Mutational rounds on a nanobody against a thermonuclease family protein

The site considered here poses a mixed chemical problem. Part of it is helix, carrying greasy side chains beside positively charged arginines. Part of it is glycine-rich loop, which has almost no side chains to grip and offers mainly its backbone. A binder has to cover nonpolar surface, come to terms with positive charge and find polar partners along a bare loop, all with the same few loops of its own. The target is a thermonuclease family protein from Phenylobacterium sp., and the binder is a nanobody, a single antibody domain that meets its target mostly through three variable loops, CDR1, CDR2 and CDR3. Structures and binding changes alike are computed, the latter by a model that judges predicted interfaces, and nothing here is measured.

Target sequence: MPSYLGKGKTFSGPVTYVGDADSLCVAVGGRAPENLVEVRVADFYGPEINAPGGRDGKATLERIVKDRHVVCTAGRRSYDRVVATCRLGGVTIGDLMRGAGVEEGGNGR

Starting nanobody sequence: QVQLVESGGGLVQPGRSLRLSCAASGYTYSILLMAWYRQAPGKQRELVASILDNGKAFYADSVKGRFTISRDNGKNTVYLQMNSLKPEDTAVYYCNVNSNRYWGQGTQVTVSS

Modelled complex:
């Protein structure tokens, strides 16, 4: 993960991997693996992969964003991840996931 | 293999309309998200509109109120109705489904007096 990524920074690139319904990896400029940014999606609270709905949520996020270019604004870091709001063509991932009918876990009603 | 065929482009005067179509074939699974992108000379390709299989649509700010995206799930076809066209809408328009790895040749839209 590039050292310059912190609160308020914008980064962009293709989504190379989706971990679950609110986790993904964005490849920014440079060489792997240093160019990989692990993201927790800020505006969607998805079910965990092993919880009810988790596999469906992961699959839905993959079909929406994998291999597509997103633009993200970084928030706080969480150890080796960044919490970020990411947009596909100006639409946030949270809005796309809710539009697709994925139920949020916990507080994401 | 997966094929995307765009059609409906042309040369039109400002204020006129065009309707674009894109047929997707070669898919063995349902198509969740269909989208239109455009690329003007010297510019990066940009998302114009997208639509989920339940009909929920999303638009770039520059086309809201003028463009309408729609789809026919039975035909795996996405449409873009472009009204009130402006010279800045001049671009090659591409459709895209589920993956950014496959792009067709696109269809040219030119808006000029």
């Amino acid at each position: 993960m590039p050292s310059y990524l912190g609160k308020g920074k914008t980064f962009s690139g293709p989504v190379t991997y989706v971990g679950d319904a609110d986790s993904l990896c964005v490849a920014v400029g440079g060489r792997a693996p240093e160019n990989l940014v692990e993201v927790r999606v800020a505006d969607f609270y998805g079910p965990e992969i092993n919880a009810p709905g988790g596999r469906d949520g992961k699959a839905t996020l993959e079909r929406i964003v994998k291999d597509r270019h997103v633009v993200c604004t970084a928030g706080r870091r969480s150890y080796d991840r960044v919490v970020a709001t990411c947009r596909l063509g100006g639409v946030t991932i949270g809005d796309l996931m809710r539009g697709a009918g994925v139920e949020e876990g916990g507080n994401g009603r | 293999q997966v094929q995307l065929v765009e059609s409906g482009g042309g040369l039109v005067q400002p204020g006129r309309s065009l309707r674009l179509s894109c047929a997707a074939s070669g898919y063995t699974y349902s198509i969740l998200l269909m989208a239109w992108y455009r690329q003007a000379p010297g510019k990066q390709r940009e998302l114009v509109a997208s639509i989920l299989d339940n009909g929920k649509a999303f638009y770039a700010d520059s086309v809201k109120g003028r463009f309408t995206i729609s789809r026919d799930n039975g035909k795996n076809t996405v449409y873009l109705q472009m009204n009130s066209l402006k010279p800045e809408d001049t671009a090659v328009y591409y459709c895209n489904v589920n993956s950014n790895r496959y792009w067709g040749q696109g269809t040219q839209v030119t808006v000029s007096s």

Residues are numbered sequentially along each chain, not by an antibody scheme. On the target, the helical part of the site comprises T60, R63, I64, D95, L96, G99 and A100. R68 lies in a strand, and L88, G89, G90, V91 and G101 lie in loops. The starting nanobody has no reliably predicted placement on this surface, so the contacts of its residues are at first unknown. Mutations are tried in rounds, each made on the incumbent, the best design so far.

The first round makes the mutation S30T in CDR1 of the binder. The change keeps the hydroxyl group and adds one methyl, and what S30 touches beforehand cannot be said. The binder carrying S30T is predicted to match the incumbent in binding the target, and the incumbent is kept. T30 makes no lasting contact with the target in the model, which is reason enough to expect so small a change to matter little.

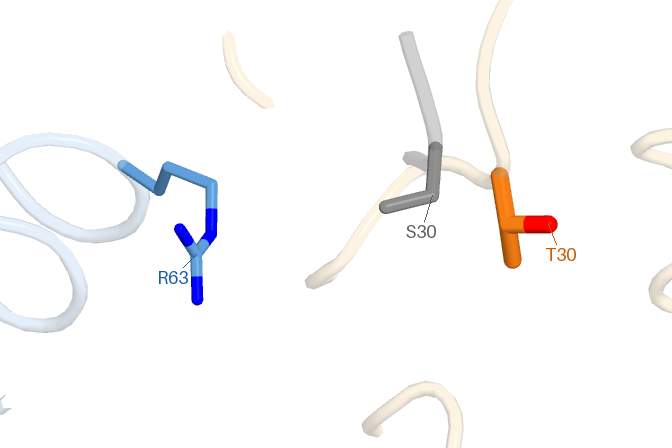
Close-up of S30T, with the old side chain in gray, the new one in orange and the target's R63 in blue. Dashes in these pictures mark polar contacts in a single prediction; the text goes by what most predictions agree on, which may be fewer bonds.

The second round turns to CDR2 with L52I, which moves a branch point along a side chain of the same size and greasiness. The contacts of L52 are still unknown. The predicted call is reduced binding, so L52 stays. I52 has no dependable placement either, and the contacts therefore cannot explain the loss. A difference in side-chain shape is the only obvious candidate.

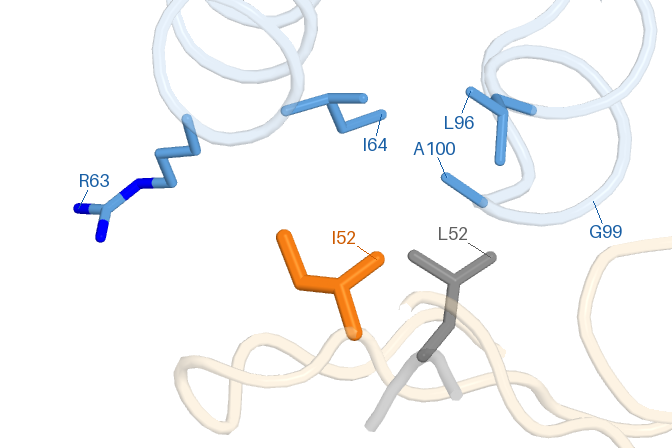
Close-up of L52I, with the target's R63, I64, L96, G99 and A100.

The third round pairs L52Y in CDR2 with R101G in CDR3. The first brings in a large aromatic ring with a hydroxyl, and the second removes a positive charge along with the whole side chain. Neither old residue has a known contact. The verdict on the pair is reduced binding, as predicted, and both mutations are dropped. The new residues are not reliably placed, so the model does not show which of the two does the harm.

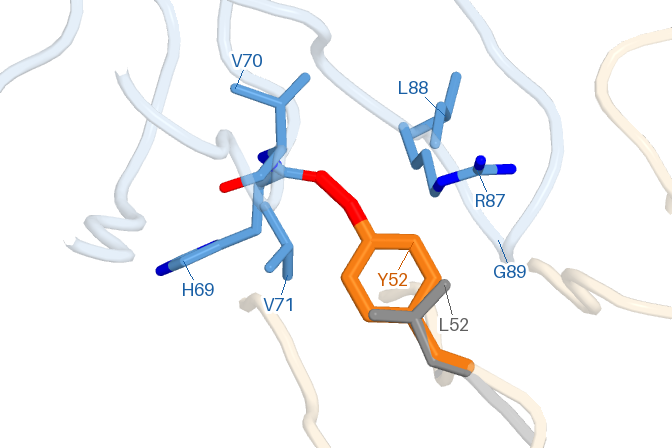
Close-up of L52Y, with the old binder laid onto the new pose and the target's H69, V70, V71, R87, L88 and G89.

The fourth round combines N54Q in CDR2, which lengthens an amide side chain by one carbon, with S99K in CDR3, which replaces a small polar residue with a long, positively charged one. Again the old contacts are unknown. The binder carrying both is predicted to fall short of the incumbent, which is retained. No trustworthy contacts emerge for Q54 or K99. An added positive charge may be unwelcome at a site that already holds R63 and R68, but the share of each mutation remains open.

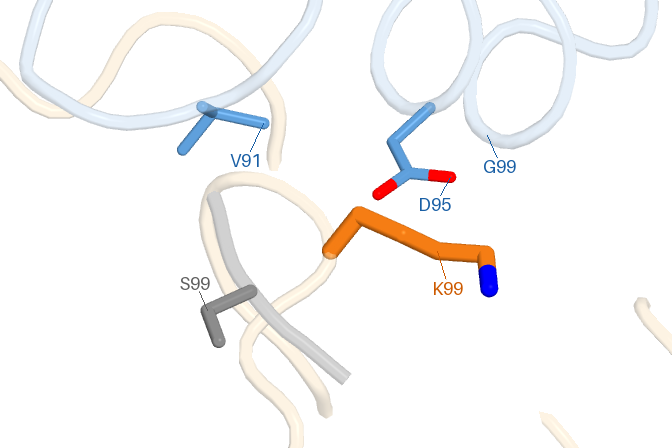
Close-up of S99K, with the old binder laid onto the new pose and the target's V91, D95 and G99.

The fifth round makes three mutations: I31L and L32I in CDR1, which swap two greasy neighbors, and N98L in CDR3, which trades a polar amide for a nonpolar chain. None of the old residues has an established contact. The predicted call is no change in binding, and the incumbent stands. In the new model I32 rests against L88 and L96 of the target, L98 only grazes V91, and L31 finds nothing lasting. Greasy contact of this kind is sensible chemistry, yet here it brings no predicted gain.

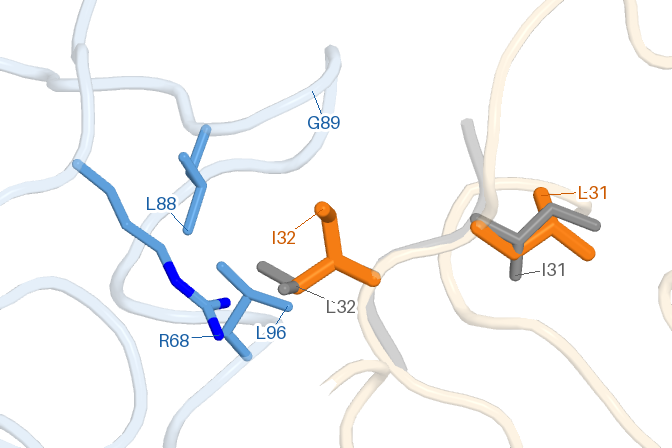
Close-up of L32I and I31L, with the old binder laid onto the new pose and the target's R68, L88, G89 and L96.

The sixth round introduces two glutamates into CDR3, V97E and N100E. The old residues, one nonpolar and one a neutral amide, have no known partners. The verdict on the pair is improved binding, as predicted, and both glutamates are carried forward. E100 now lies against H69 of the target, and E97 comes lightly up to R68. Negative charge beside an arginine is a plausible reason for the gain, though the two mutations are not separated. The new incumbent also has a usable predicted pose, so old contacts can be stated from here on.

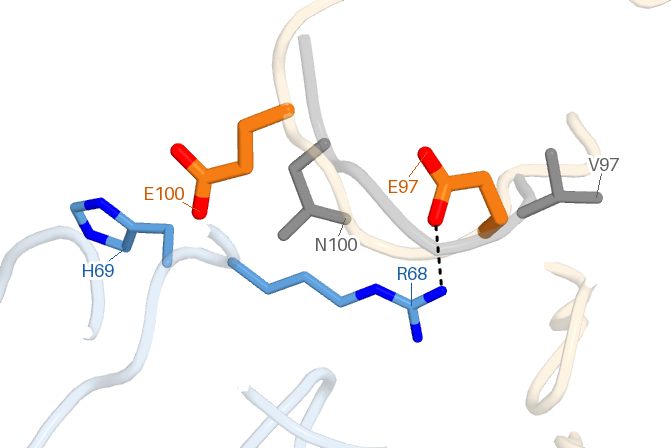
Close-up of N100E and V97E, with the old binder laid onto the new pose and the target's R68 and H69.

The seventh round changes all three loops with L32K, F58L and E100T. In the incumbent, L32 in CDR1 covers R63 and I64, F58 in CDR2 sits against V91, D95 and L96, and E100 in CDR3 touches H69. The binder carrying the three mutations is predicted to bind far worse than the incumbent, and none is kept. The model no longer settles on a placement for any of the new residues. Lysine brings positive charge toward R63, which is a likely handicap, but the loss cannot be divided among the three.

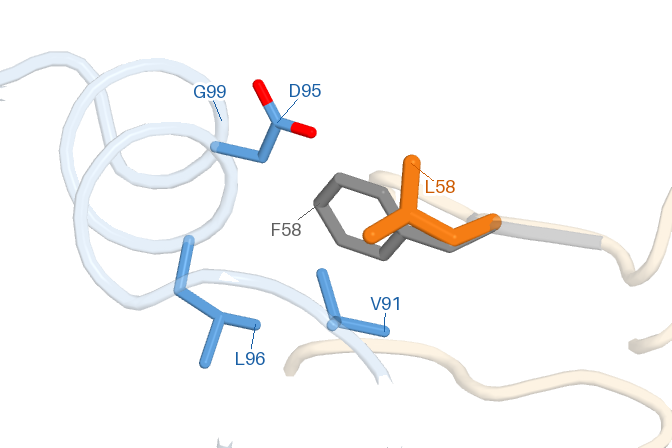
Close-up of F58L, with the variant laid onto the earlier design's pose and the target's V91, D95, L96 and G99.

The eighth round joins S30R in CDR1 with D53N in CDR2. S30 makes only slight contact with R63, and D53 has no steady partner. The predicted call is reduced binding, and both mutations are dropped. The whole pose shifts. R30 finds no lasting contact and N53 only brushes G99, while L52 gives up G99 and A100. L32 exchanges R63 for A100, L33 gains V91, and the side chain of S50 hydrogen-bonds to the backbone of G89. Repulsion between R30 and the nearby R63 may drive the shift, but D53N is not excluded.

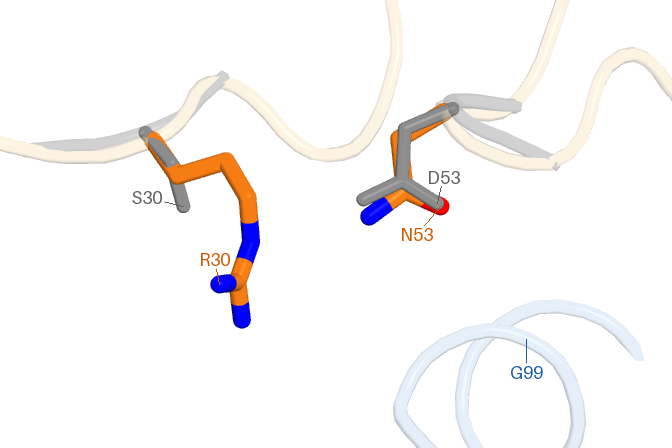
Close-up of D53N and S30R, with the old binder laid onto the new pose and the target's G99.

The ninth round tests N54F alone. N54, in CDR2, uses its side chain to hydrogen-bond to the backbone of G99. The verdict on N54F is much reduced binding, again a prediction, and N54 is retained. F54 has no dependable placement. Phenylalanine is larger and has no polar group in its side chain, so it cannot replace the lost hydrogen bond, and this probably accounts for much of the damage.

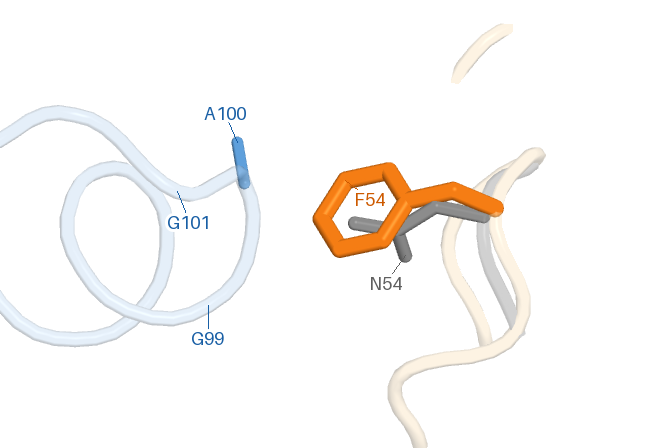
Close-up of N54F, with the variant laid onto the earlier design's pose and the target's G99, A100 and G101.

The tenth round makes L32M in CDR1. L32 lies over R63 and I64, and methionine offers a longer, unbranched chain that is still nonpolar. The binder carrying L32M is predicted to outperform the incumbent, and M32 is carried forward. It covers the same two target residues as the leucine did, so the contacts themselves do not explain the gain. The greater flexibility of methionine may help, but that is conjecture.

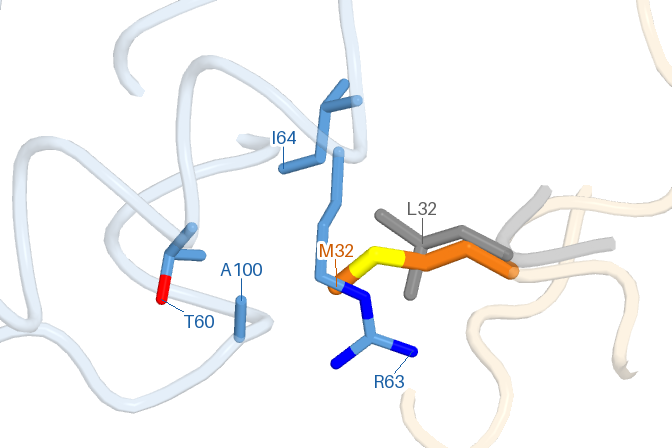
Close-up of L32M, with the target's T60, R63, I64 and A100.

The eleventh round replaces the aromatic residue of CDR2 with a small polar amide, F58N. F58 rests against V91, D95 and L96. The predicted call is a large loss of binding, and F58 stays. No reliable position is found for N58. Asparagine cannot supply the broad nonpolar face of the ring, which is the likely reason.

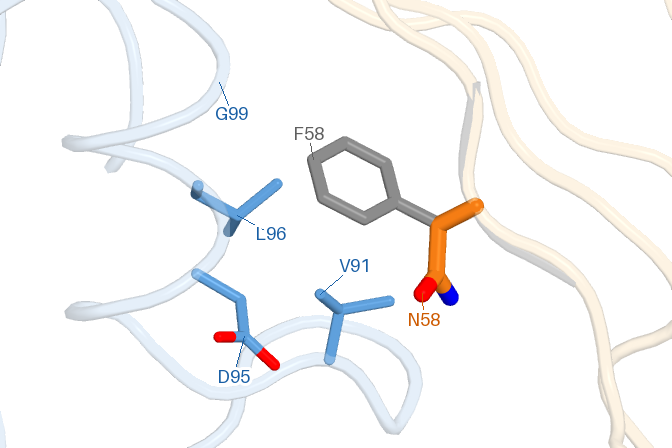
Close-up of F58N, with the variant laid onto the earlier design's pose and the target's V91, D95, L96 and G99.

The twelfth round pairs S30F in CDR1 with F58V in CDR2, adding an aromatic ring at one position and removing one at the other. S30 has its slight contact with R63, and F58 its contacts with V91, D95 and L96. The verdict on the pair is much reduced binding, as predicted, and neither mutation is kept. Both new residues lack a trustworthy placement. Valine is nonpolar but much smaller than phenylalanine, so lost coverage at position 58 is a reasonable suspicion, although S30F may contribute.

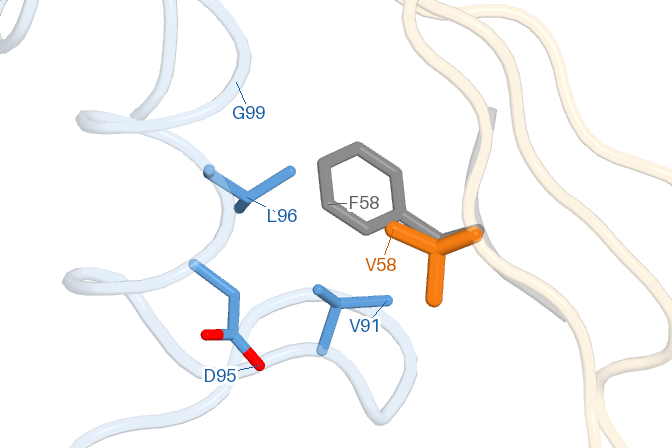
Close-up of F58V, with the variant laid onto the earlier design's pose and the target's V91, D95, L96 and G99.

The thirteenth round makes L52W in CDR2. L52 sits against G99 and A100, two of the smallest residues at the site. The binder carrying L52W is predicted to bind far worse than the incumbent, and L52 remains. The interface is no longer predicted with any assurance. Tryptophan is much bulkier than leucine, and the space that L52 occupies is probably too small for it.

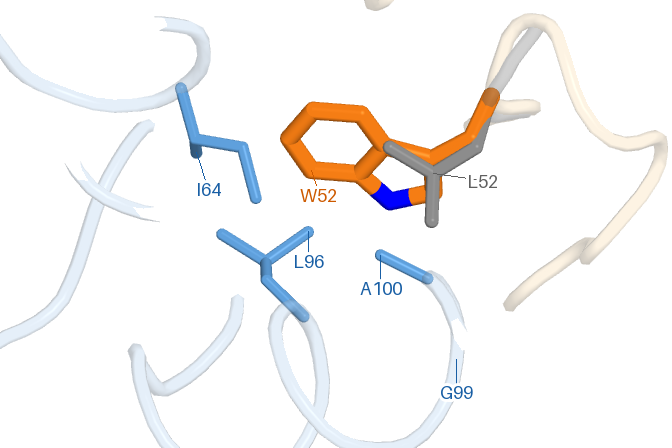
Close-up of L52W, with the variant laid onto the earlier design's pose and the target's I64, L96, G99 and A100.

The fourteenth round combines S30P and M32L in CDR1 with E100R in CDR3. S30 lightly meets R63, M32 covers R63 and I64, and E100 lies against H69. The predicted call is reduced binding, and the incumbent is unchanged. P30 loses its contact, L32 keeps both partners of M32, and R100 still lies against H69 and adds a hydrogen bond to it. The extra bond evidently does not rescue the design. M32L undoes a mutation that was favorable by itself, which may be part of the cost, but the three are not separated.

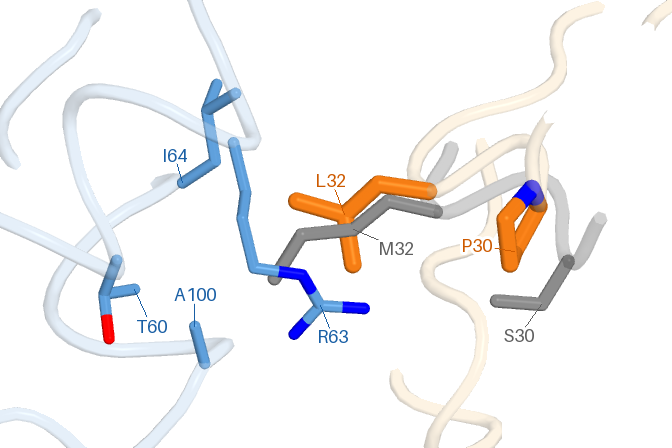
Close-up of M32L and S30P, with the target's T60, R63, I64 and A100.

The fifteenth round returns to S30T, now in a binder with a defined pose in which S30 makes slight contact with R63. The verdict on S30T is unchanged binding, as predicted, and S30 is kept. T30 makes the same light contact. The two side chains share a hydroxyl and differ by one methyl group, so a neutral result is unsurprising.

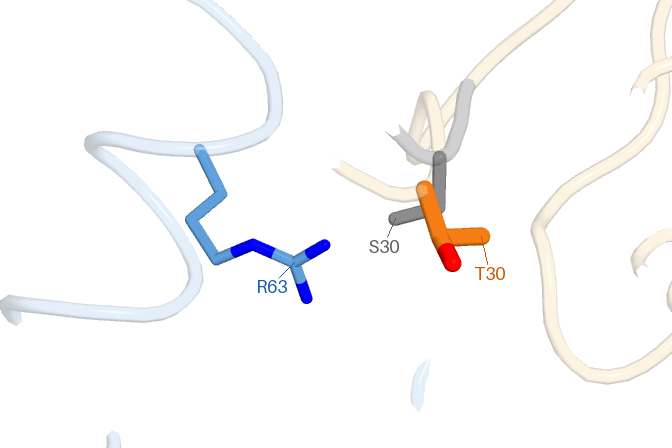
Close-up of S30T, with the target's R63.

The sixteenth round makes M32L in CDR1 together with L52F and F58N in CDR2. M32 covers R63 and I64, L52 meets G99 and A100, and F58 meets V91, D95 and L96. The binder carrying all three is predicted to bind far worse than the incumbent, and all are dropped. None of the new residues is placed with assurance. F58N alone has already brought a comparably large predicted loss, so it may suffice here, and the effect of L52F stays hidden.

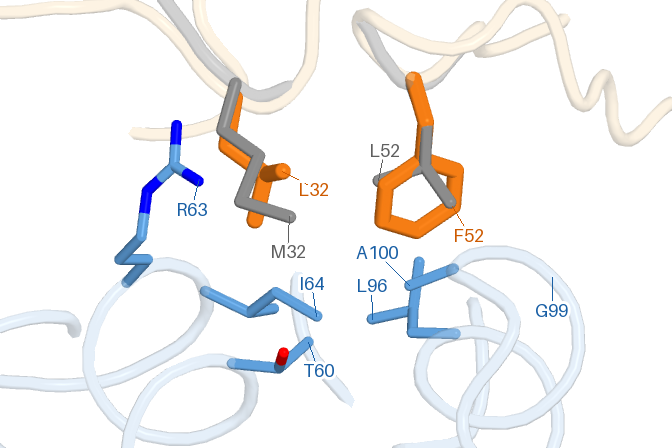
Close-up of M32L and L52F, with the variant laid onto the earlier design's pose and the target's T60, R63, I64, L96, G99 and A100.

The seventeenth round tests F58S, which shrinks the ring that meets V91, D95 and L96 to a single hydroxymethyl group. The predicted call is a large loss of binding, and F58 is retained. S58 has no reliable placement. Serine is too small and too polar to cover the nonpolar surface that phenylalanine covers, which probably explains the result.

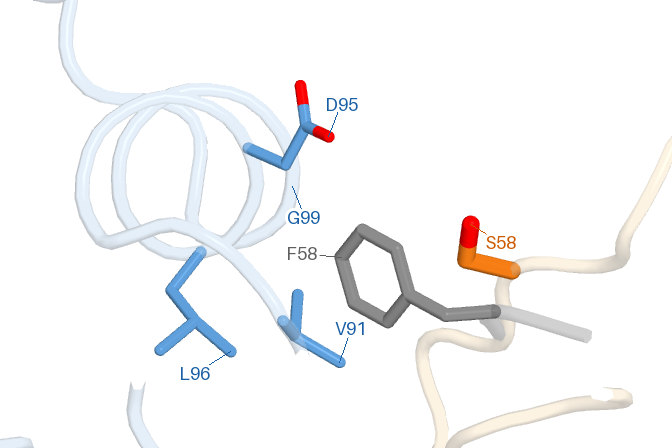
Close-up of F58S, with the target's V91, D95, L96 and G99.

The eighteenth round makes K56G in CDR2 with E97V and R101D in CDR3. K56 lies against G99, the backbone of E97 hydrogen-bonds to R68, and R101 has no steady contact. The verdict on the three together is greatly improved binding, as predicted, and all are carried forward, which returns position 97 to its starting valine. The mutated positions themselves touch less than before: G56 only skims G99, while V97 and D101 have no lasting partner. The gains lie elsewhere. The side chain of Y37 hydrogen-bonds to the backbone of G89, F58 reaches G99, and N98 meets R68, while M32 loses R63 and L33 loses L96. The binder's net charge becomes more negative, which may suit a site with arginines, but no single mutation can be credited.

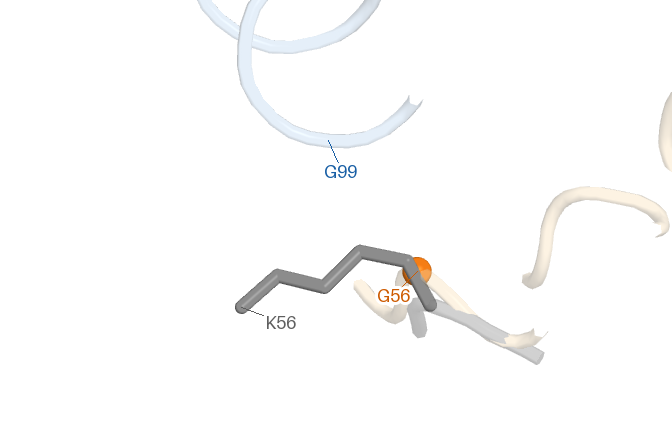
Close-up of K56G, with the target's G99.

The nineteenth round makes D53W in CDR2. In the incumbent, D53 forms a salt bridge with R63, and the mutation gives up that charge for a large aromatic surface. The binder carrying D53W is predicted to outperform the incumbent, and W53 is carried forward. It spreads over T60, R63, I64 and A100, while M32 regains R63 and N54 now also touches A100. Broad aromatic contact across nonpolar atoms and an arginine probably more than repays the lost salt bridge.

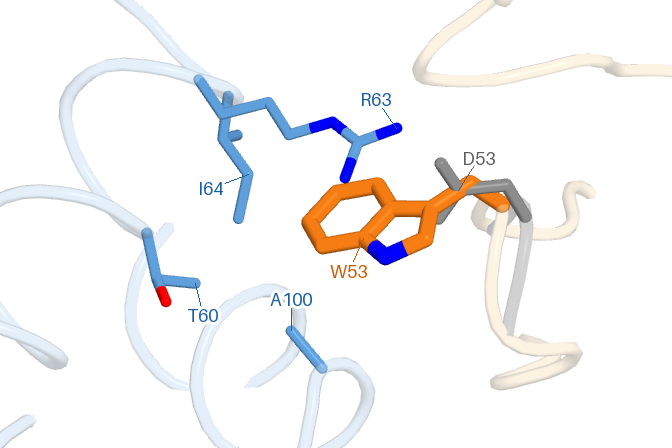
Close-up of D53W, with the target's T60, R63, I64 and A100.

This last incumbent is the best design overall. It differs from the starting nanobody by L32M, D53W, K56G, N100E and R101D, and it is predicted to bind far better, through an interface that the model now places with confidence.

Final nanobody sequence: QVQLVESGGGLVQPGRSLRLSCAASGYTYSIMLMAWYRQAPGKQRELVASILWNGGAFYADSVKGRFTISRDNGKNTVYLQMNSLKPEDTAVYYCNVNSEDYWGQGTQVTVSS

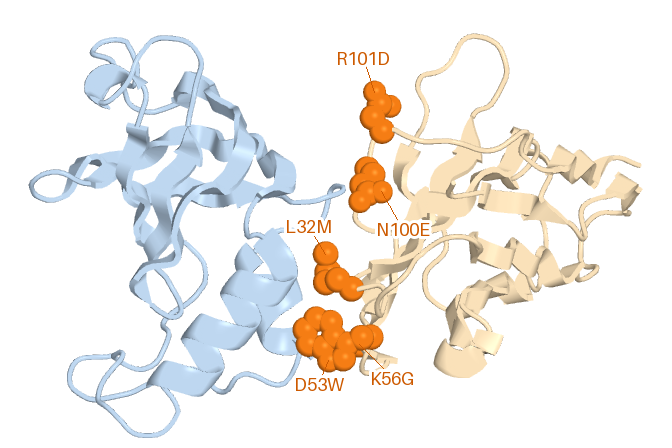
The whole final complex, with the target in pale blue, the binder in pale orange and the side chains that differ from the start shown as orange spheres.

Taken together, the predictions favor a binder that sets CDR2 at the center of this site. Position 58 calls for phenylalanine: asparagine and serine each bring a large predicted loss alone, and leucine and valine fare no better in combination. Position 52 favors leucine, which fits among L96, G99 and A100. Isoleucine and tryptophan are both predicted to be worse there, tryptophan by far, whereas tyrosine and phenylalanine are tested only alongside other mutations. Position 54 favors asparagine, whose side chain hydrogen-bonds to the backbone of G99 and A100. Position 53, by contrast, accepts a large aromatic, and tryptophan there covers T60, R63, I64 and A100.

Around this center, position 32 in CDR1 favors a flexible nonpolar side chain, with methionine predicted to be better than leucine over R63 and I64. Position 30 does well with a small hydroxyl residue, serine or threonine. Serine hydrogen-bonds to R63 in the final model, and the arginine, phenylalanine and proline variants all appear in combinations that lose binding. The glycine-rich loop is met through polar groups, with the side chains of Y37 and S99 both hydrogen-bonding to the backbone of G89, while L47 lies against G90, S99 also touches L88, and N98 meets R68.

The case for charge is weaker. The mutations K56G, N100E and R101D all sit in favorable combinations, but none is isolated, and neither E100 nor D101 has a notable contact in the final model. What the predictions advise against is clearer: shrinking the ring at position 58, crowding position 52, giving up the amide at position 54 and, more tentatively, adding positive charge close to R63 and R68.